Student: Which surface of the target does this nanobody cover?

Tutor: The target is a DUF6508 domain-containing protein from Rhodococcus. The starting nanobody covers its N-terminal tail, the helix that follows, and a neighbouring stretch where charged side chains lead into a loop bearing proline and phenylalanine. Every structure and binding verdict here comes from computation, not experiment.

Student: Here are the sequences, each numbered sequentially along its chain rather than by an antibody scheme.

The target: MVTVRDDAPFQAVLDAMTPRDWEELRKLLQRIDDHGAPFAPRPESSTVSDAADARAYPMGGPIVDEAMTFLYDREFIVPFDWPAWDGKAAVEQGDLEAIGSGTAEDCLRYLTVIGRADRLMTGFIVSAFDRRLVQTALHRLLEIMGGDR

The starting nanobody, our first incumbent: QVQLQESGGGLVQPGSSLRLSCAASGFTFSDYIMHWVRQAPGKGPEWVSIILPKRGAANYATSVKGRFSISRDNPSKTLYLQMNSLRPEDSAVYYCARAPDKILPPYVSDLSSYYRGQGTQVTVSS

Predicted complex (target, then binder):
């Protein structure tokens, strides 16, 4: 059996990041940390008022939208066989220690699981921010790649 | 309906360069990771290179890194492989390839499940 190297797509993503991209991510992550939980905008009535509002079911505020746009634009959400990946358990369980100690490639895998899981469970991304899953993966990634300690 | 058509192969001397092209149709090319794969006579397929769809992010097999360069032009739905400093061991049929599912690409599965074209022959011979 001949396979593509497991890390090749993630290494390609990391190699394409420029110093400006890393600095932009660092500044964005600081703004995310300054925002803090909760990331979902709170409805005035705490209820969904109609079908249009149901489709607008919390995707997060502007900061979550900005963060996810950055991740997709830099291809941090990488198509790989994430349902078969044992490491997805850390995302499902909210295991911040596992997420915060992974490799740079694993950080991208965790972010991918989070981004892909939202297609199956609406609101998963906002929950991931509230639980600090995204921030933990991004902080770890910057620690490894950005040289910030 | 996925169609991939490779071209640009030939017979060349060691140290020469070639540029392979792959014309894609039947799918949204700009959504997919693309690969180059090669197969020498009597051997199994060998992965050569990967390119992601948005920023030209790329990676290579160790045996070709520094000599080969993958690129893509999404508007023309065309994938390229620039091969420099060719060696006799680079002789193979070269295929461009696309995974069967953009959501669950088989990065760790058998490349035999990938869509690929008819291939283009590269022969490096003194």

What happens on changing binder alanine 58 to threonine, in CDR2?

Tutor: The mutant is predicted to bind worse. Ala58 only grazes target Ala12 and Asp15, and with threonine the model cannot place the binder reliably. A branched side chain may fit poorly, but such light contacts explain little.

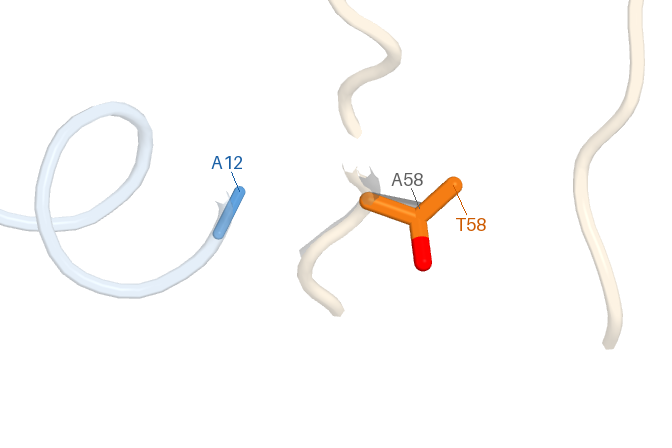
Binder alanine 58 to threonine near target Ala12, with the old side chain gray, the new one orange and the target blue. These views use one predicted model apiece and draw its polar contacts as dashes; only those that persist from model to model count as bonds in the text.

Student: What about isoleucine 33 to glycine in CDR1, with leucine 52 to tyrosine and arginine 55 to glutamine in CDR2?

Tutor: That combination is far less likely to bind, by the model. In the incumbent, Ile33 rests on target Pro79, Leu52 lies against target Pro9 and Glu75, and Arg55 forms a salt bridge with target Asp21. The mutant has no dependable placement. Lost packing, added bulk and lost charge are all plausible causes.

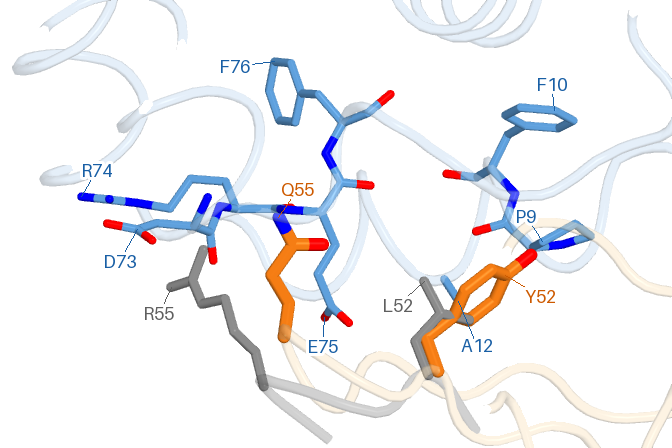
Binder arginine 55 to glutamine and leucine 52 to tyrosine, near target Pro9, Arg74 and Glu75.

Student: And proline 53 to asparagine in CDR2, plus tyrosine 107 to methionine and tyrosine 114 to leucine in CDR3?

Tutor: These are predicted to destabilize the complex greatly, leaving its arrangement uncertain. Binder Pro53 and Tyr114 only brush the target, whereas Tyr107 packs against target Pro79 and Phe80. Aromatic rings suit such partners, so losing that ring is a reasonable suspect, though it is not isolated here.

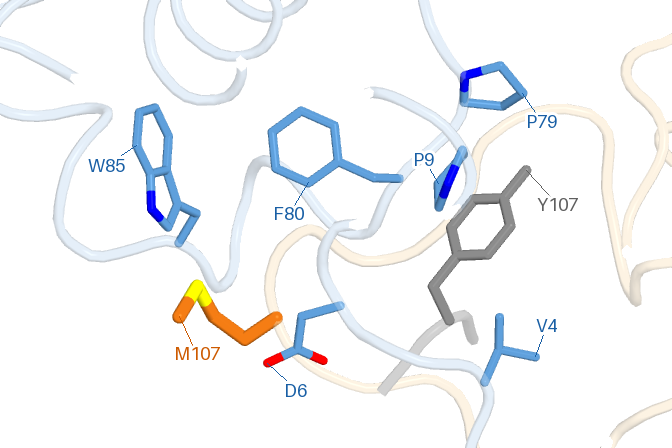
Binder tyrosine 107 to methionine, among target Val4, Pro9, Pro79 and Phe80.

Student: How does asparagine 59 to tyrosine fare, in CDR2?

Tutor: It is predicted to bind much more weakly. Binder Asn59 hydrogen bonds to target Arg5 and sits against target Ala8. No convincing complex emerges with tyrosine, perhaps because a large ring cannot fit so close to the helix.

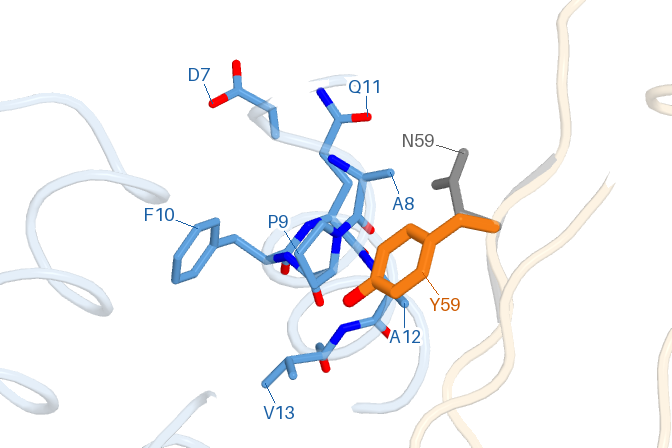
Binder asparagine 59 to tyrosine, beside target Ala8, Gln11 and Ala12.

Student: Suppose alanine 58 to glycine comes with tyrosine 114 to asparagine?

Tutor: The pair is predicted to bind far worse. Binder Ala58 skims target Ala12 and Asp15, and binder Tyr114 skims target Val4. Those faint contacts do not explain why the mutant lacks a settled position.

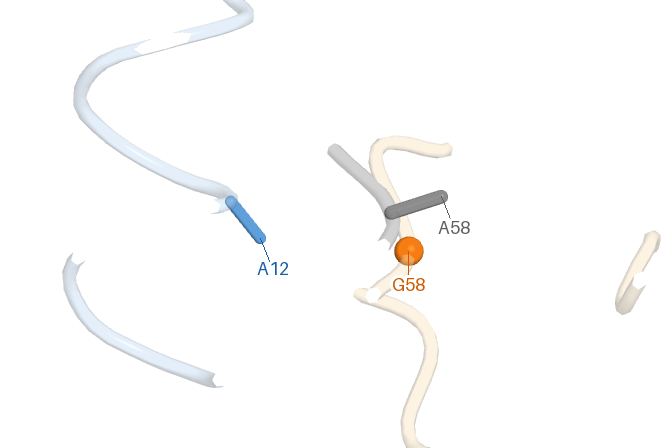
Binder alanine 58 to glycine, next to target Ala12.

Student: What of arginine 55 to leucine, with proline 105 to leucine and tyrosine 107 to tryptophan in CDR3?

Tutor: By the model, binding becomes much less likely, and no trustworthy structure results. Leucine cannot reproduce the salt bridge from binder Arg55 to target Asp21. Binder Pro105, lightly touching target Phe80 and Asp81, may stiffen CDR3, and tryptophan may be too broad where Tyr107 meets target Pro79 and Phe80. Any of these could matter.

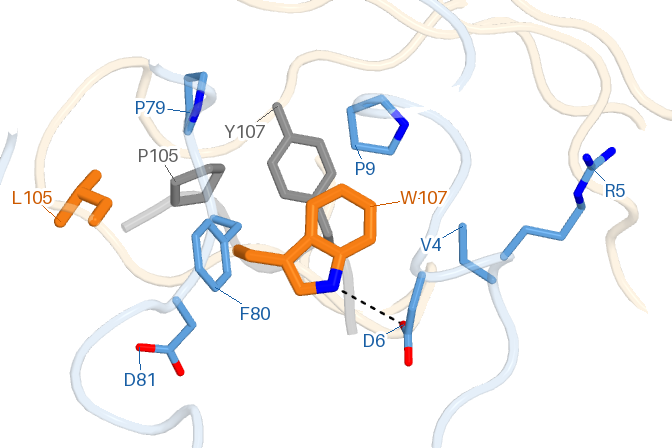
Binder tyrosine 107 to tryptophan and proline 105 to leucine, near target Pro79, Phe80 and Asp81.

Student: And isoleucine 50 to phenylalanine in CDR2, together with proline 105 to methionine?

Tutor: This mutant is predicted to bind far more weakly. Binder Ile50 sits against target Pro9, where phenylalanine might crowd the interface, while replacing binder Pro105 might loosen its loop. The mutant's geometry is unresolved, and neither change can be singled out.

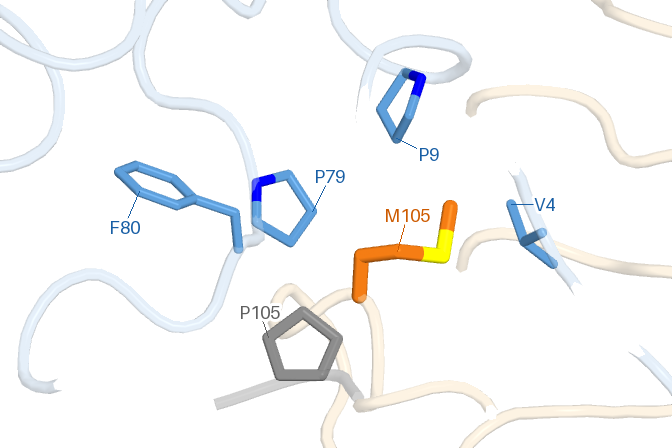
Binder proline 105 to methionine, with target Pro79 and Phe80.

Student: What does isoleucine 103 to tryptophan do, in CDR3?

Tutor: It is predicted to destabilize the complex severely. Binder Ile103 makes only glancing contact with target Pro79, so there is little packing to lose. The bulky double ring may be hard to accommodate, but there is no reliable structure to confirm that.

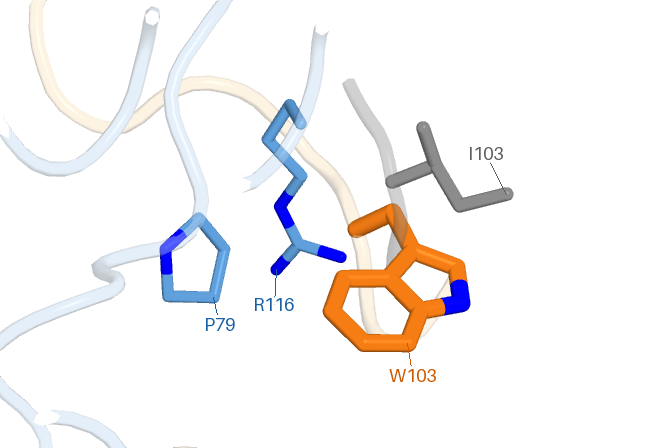
Binder isoleucine 103 to tryptophan, near target Pro79 and Arg116.

Student: How about lysine 54 to aspartate, in CDR2?

Tutor: Much weaker binding is predicted, with no clear placement. Binder Lys54 hydrogen bonds to the backbone of target Tyr72 and lies along target Glu75, which its own backbone also bonds to. Aspartate is shorter and brings negative charge toward target Asp73 and Glu75, so lost reach and repulsion are likely reasons.

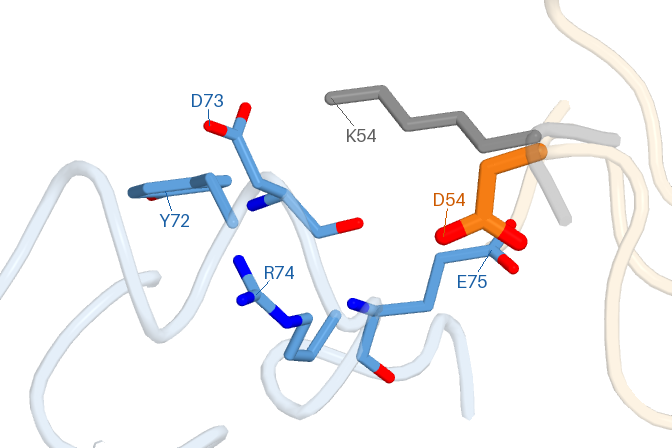
Binder lysine 54 to aspartate, beside target Tyr72, Asp73 and Glu75.

Student: What about isoleucine 103 to tyrosine with proline 106 to threonine, both in CDR3?

Tutor: This mutant is predicted to bind better, and it replaces the starting design as the incumbent. Where isoleucine only grazes target Pro79, Tyr103 packs against target Arg116 and Arg119, whose flat, positive groups suit an aromatic ring. Thr106 brushes target Pro79, whereas the proline has no steady contact, and binder framework Pro45 gains packing on target Val2. The tyrosine looks useful, but the threonine may also help by reshaping the loop.

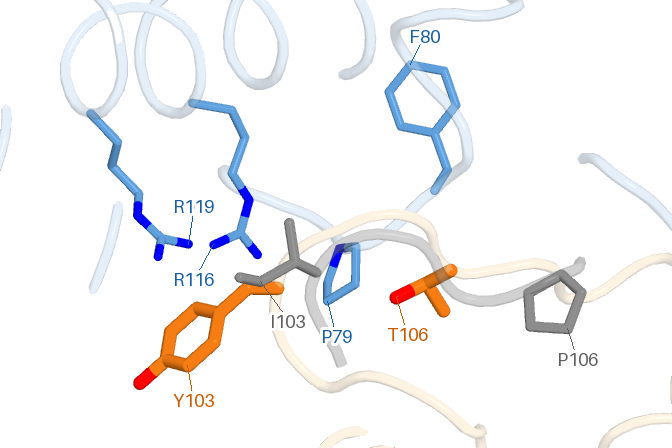
Binder isoleucine 103 to tyrosine and proline 106 to threonine, with target Pro79, Arg116 and Arg119.

Student: And serine 109 to glycine, further along CDR3?

Tutor: It is predicted to bind about as well, so the incumbent stays. Either residue just reaches target Val2, suggesting that the serine hydroxyl contributes little.

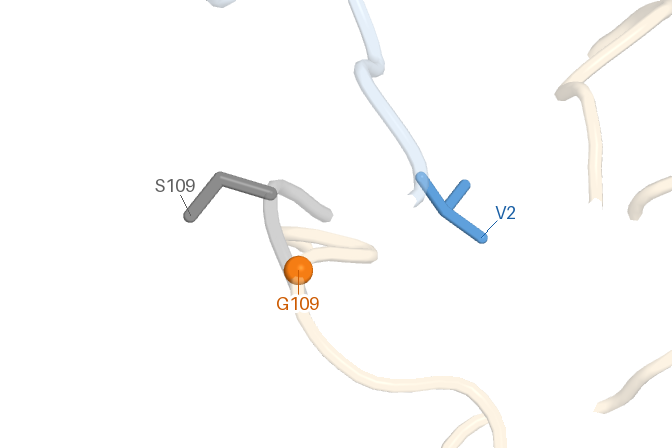
Binder serine 109 to glycine, next to target Val2.

Student: What follows from leucine 52 to arginine?

Tutor: The model finds it far less likely to bind and settles on no clear arrangement. Binder Leu52 fits against target Pro9 and Glu75. Although arginine could in principle pair with that glutamate, its long, charged side chain probably suits this partly nonpolar spot poorly.

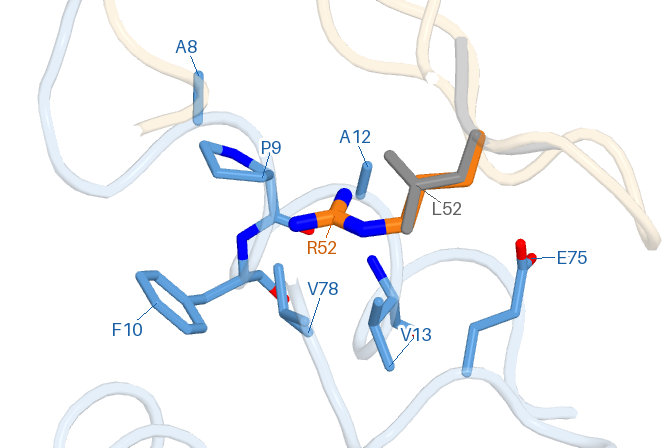
Binder leucine 52 to arginine, among target Pro9, Ala12, Val13 and Glu75.

Student: Take proline 100 to lysine, tyrosine 103 to aspartate and serine 109 to glycine, all in CDR3. What then?

Tutor: Together they are predicted to stabilize the complex, and all three enter the incumbent. Binder Asp103 forms salt bridges with target Arg116 and Arg119, replacing ring packing with complementary charge. Lys100, like the proline, has no steady target contact, and Gly109 only skims target Met1 and Val2. Binder Asn59 loses its hydrogen bond to target Arg5. The salt bridges are the likeliest benefit, though this mutant alone cannot establish that.

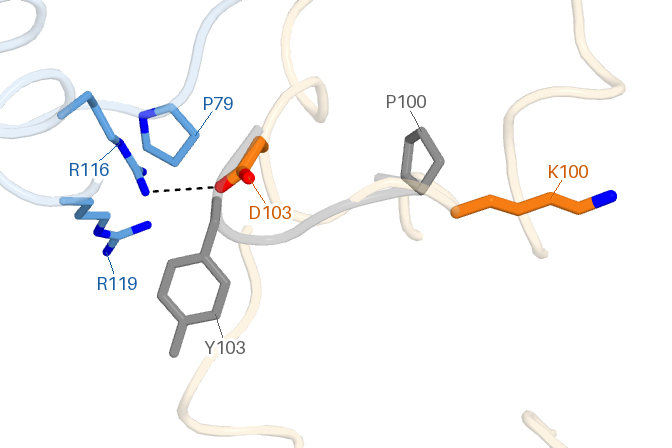
Binder tyrosine 103 to aspartate and proline 100 to lysine, with target Pro79, Arg116 and Arg119.

Student: How about leucine 52 to isoleucine, alongside lysine 102 to aspartate and proline 105 to asparagine in CDR3?

Tutor: That mutant is predicted to bind much worse, and its position is uncertain. In the incumbent, Pro105 now packs against target Pro79, which Lys102 touches lightly. Losing that packing, reversing a charge, or moving the branch of binder Leu52 beside target Pro9 could each contribute.

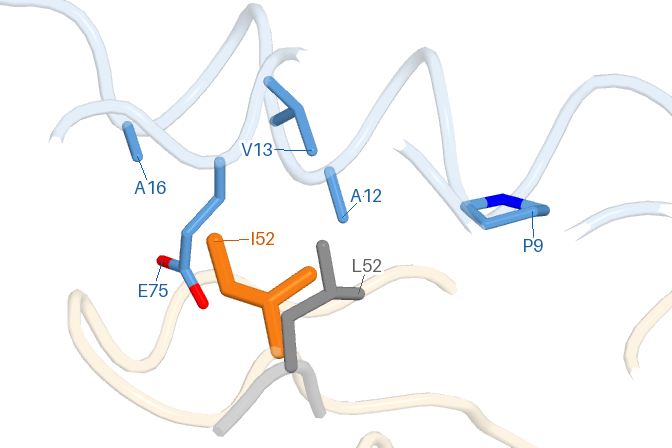
Binder leucine 52 to isoleucine, near target Pro9, Val13 and Glu75.

Student: And proline 53 to threonine with asparagine 59 to tyrosine?

Tutor: Strong destabilization is predicted, without a well-defined complex. Binder Pro53 grazes target Glu75, while binder Asn59 lies against target Ala8 and Ala12. The tyrosine is also damaging alone in the starting design, so crowding at that helix is plausible, and the threonine's share is unknown.

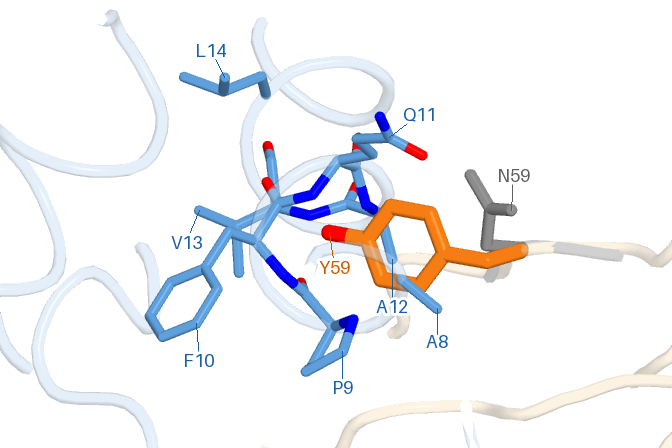
Binder asparagine 59 to tyrosine, alongside target Ala8, Gln11 and Ala12.

Student: What does aspartate 103 to tyrosine do on its own?

Tutor: It is predicted to bind more weakly, so the incumbent keeps Asp103. The salt bridges to target Arg116 and Arg119 give way to faint contacts with those arginines and target Pro79 and Phe80. This isolates position 103, and suggests that negative charge serves there better than a ring.

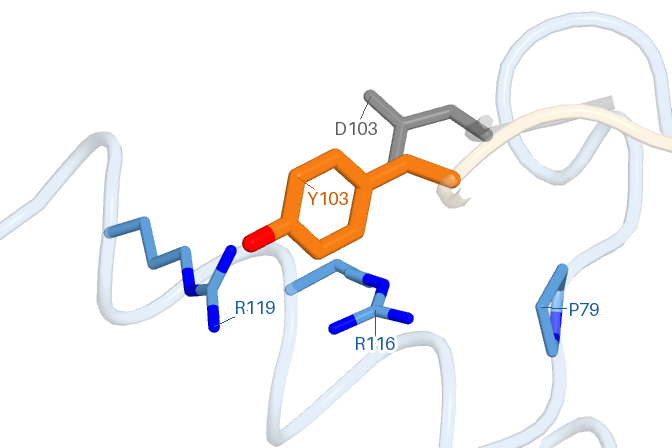
Binder aspartate 103 to tyrosine, near target Pro79, Arg116 and Arg119.

Student: And valine 108 to leucine, in CDR3?

Tutor: The mutant is predicted to bind more tightly and becomes the incumbent. Valine only brushes target Thr3, Val4 and Asp6, whereas the longer leucine packs against Thr3 and Asp6. Binder Gly109 gains a backbone-to-backbone hydrogen bond with target Val2, and binder Lys54 gains a salt bridge with target Asp73. The extra reach may help seat the target's tail along CDR3.

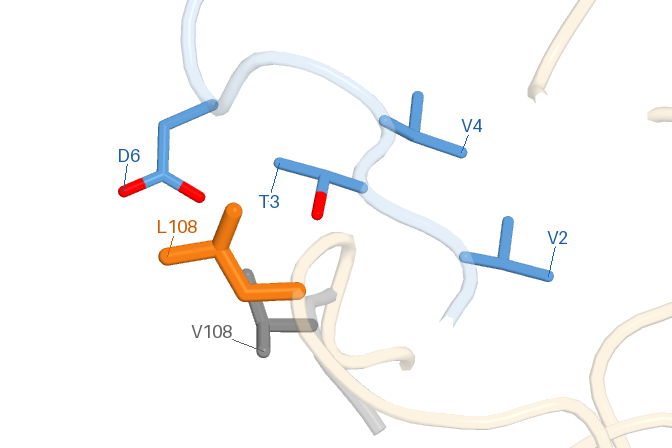
Binder valine 108 to leucine, beside target Val2, Thr3, Val4 and Asp6.

Student: Which design comes out best overall?

Tutor: This incumbent, which is predicted to bind far better than the start, with a confidently modelled interface. Its changes all lie in CDR3: proline 100 to lysine, isoleucine 103 to aspartate, proline 106 to threonine, valine 108 to leucine and serine 109 to glycine.

Its sequence: QVQLQESGGGLVQPGSSLRLSCAASGFTFSDYIMHWVRQAPGKGPEWVSIILPKRGAANYATSVKGRFSISRDNPSKTLYLQMNSLRPEDSAVYYCARAKDKDLPTYLGDLSSYYRGQGTQVTVSS

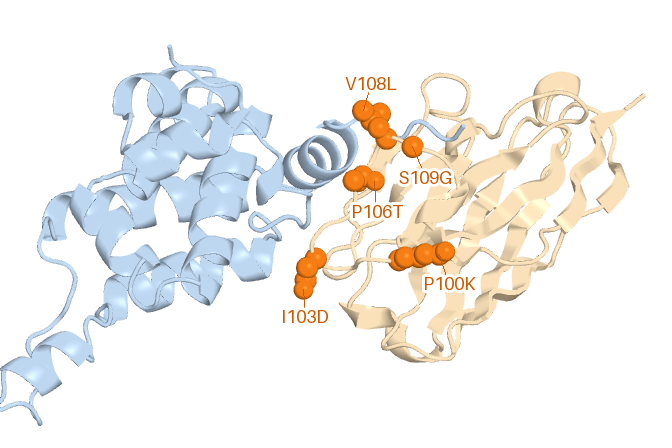
The whole final complex, with the target pale blue, the binder pale orange and the side chains that differ from the start as orange spheres.

Student: So what does this target want from a binder?

Tutor: The predictions favor an acidic side chain at binder position 103, facing target Arg116 and Arg119, and leucine at 108, against target Thr3 and Asp6. Single changes support both choices. The benefits of binder Lys100 and Thr106 are unproven, and Gly109 alone looks neutral.

They also favor keeping the residues that carry the modelled interface. In CDR3, Pro105 and the aromatic Tyr107 cover target Phe80 and its neighbours, while the backbones of Tyr107 and Gly109 pair with the target's tail. Binder His35, Val37, Pro45, Trp47 and Leu111 pack around that tail. In CDR2, aliphatic Ile50 and Leu52 cover target Pro9, positive Lys54 and Arg55 meet target Asp73 and Asp21 respectively, and compact, polar Asn59 bonds to target Gln11.

The clearest things to avoid in the binder are arginine at 52, aspartate at 54, threonine at 58, tyrosine at 59 and tryptophan at 103, each predicted to weaken binding on its own. Replacements at 33, 50, 53, 55, 102, 105, 107 and 114 appear only in unfavorable combinations, so the case for preserving each is less certain.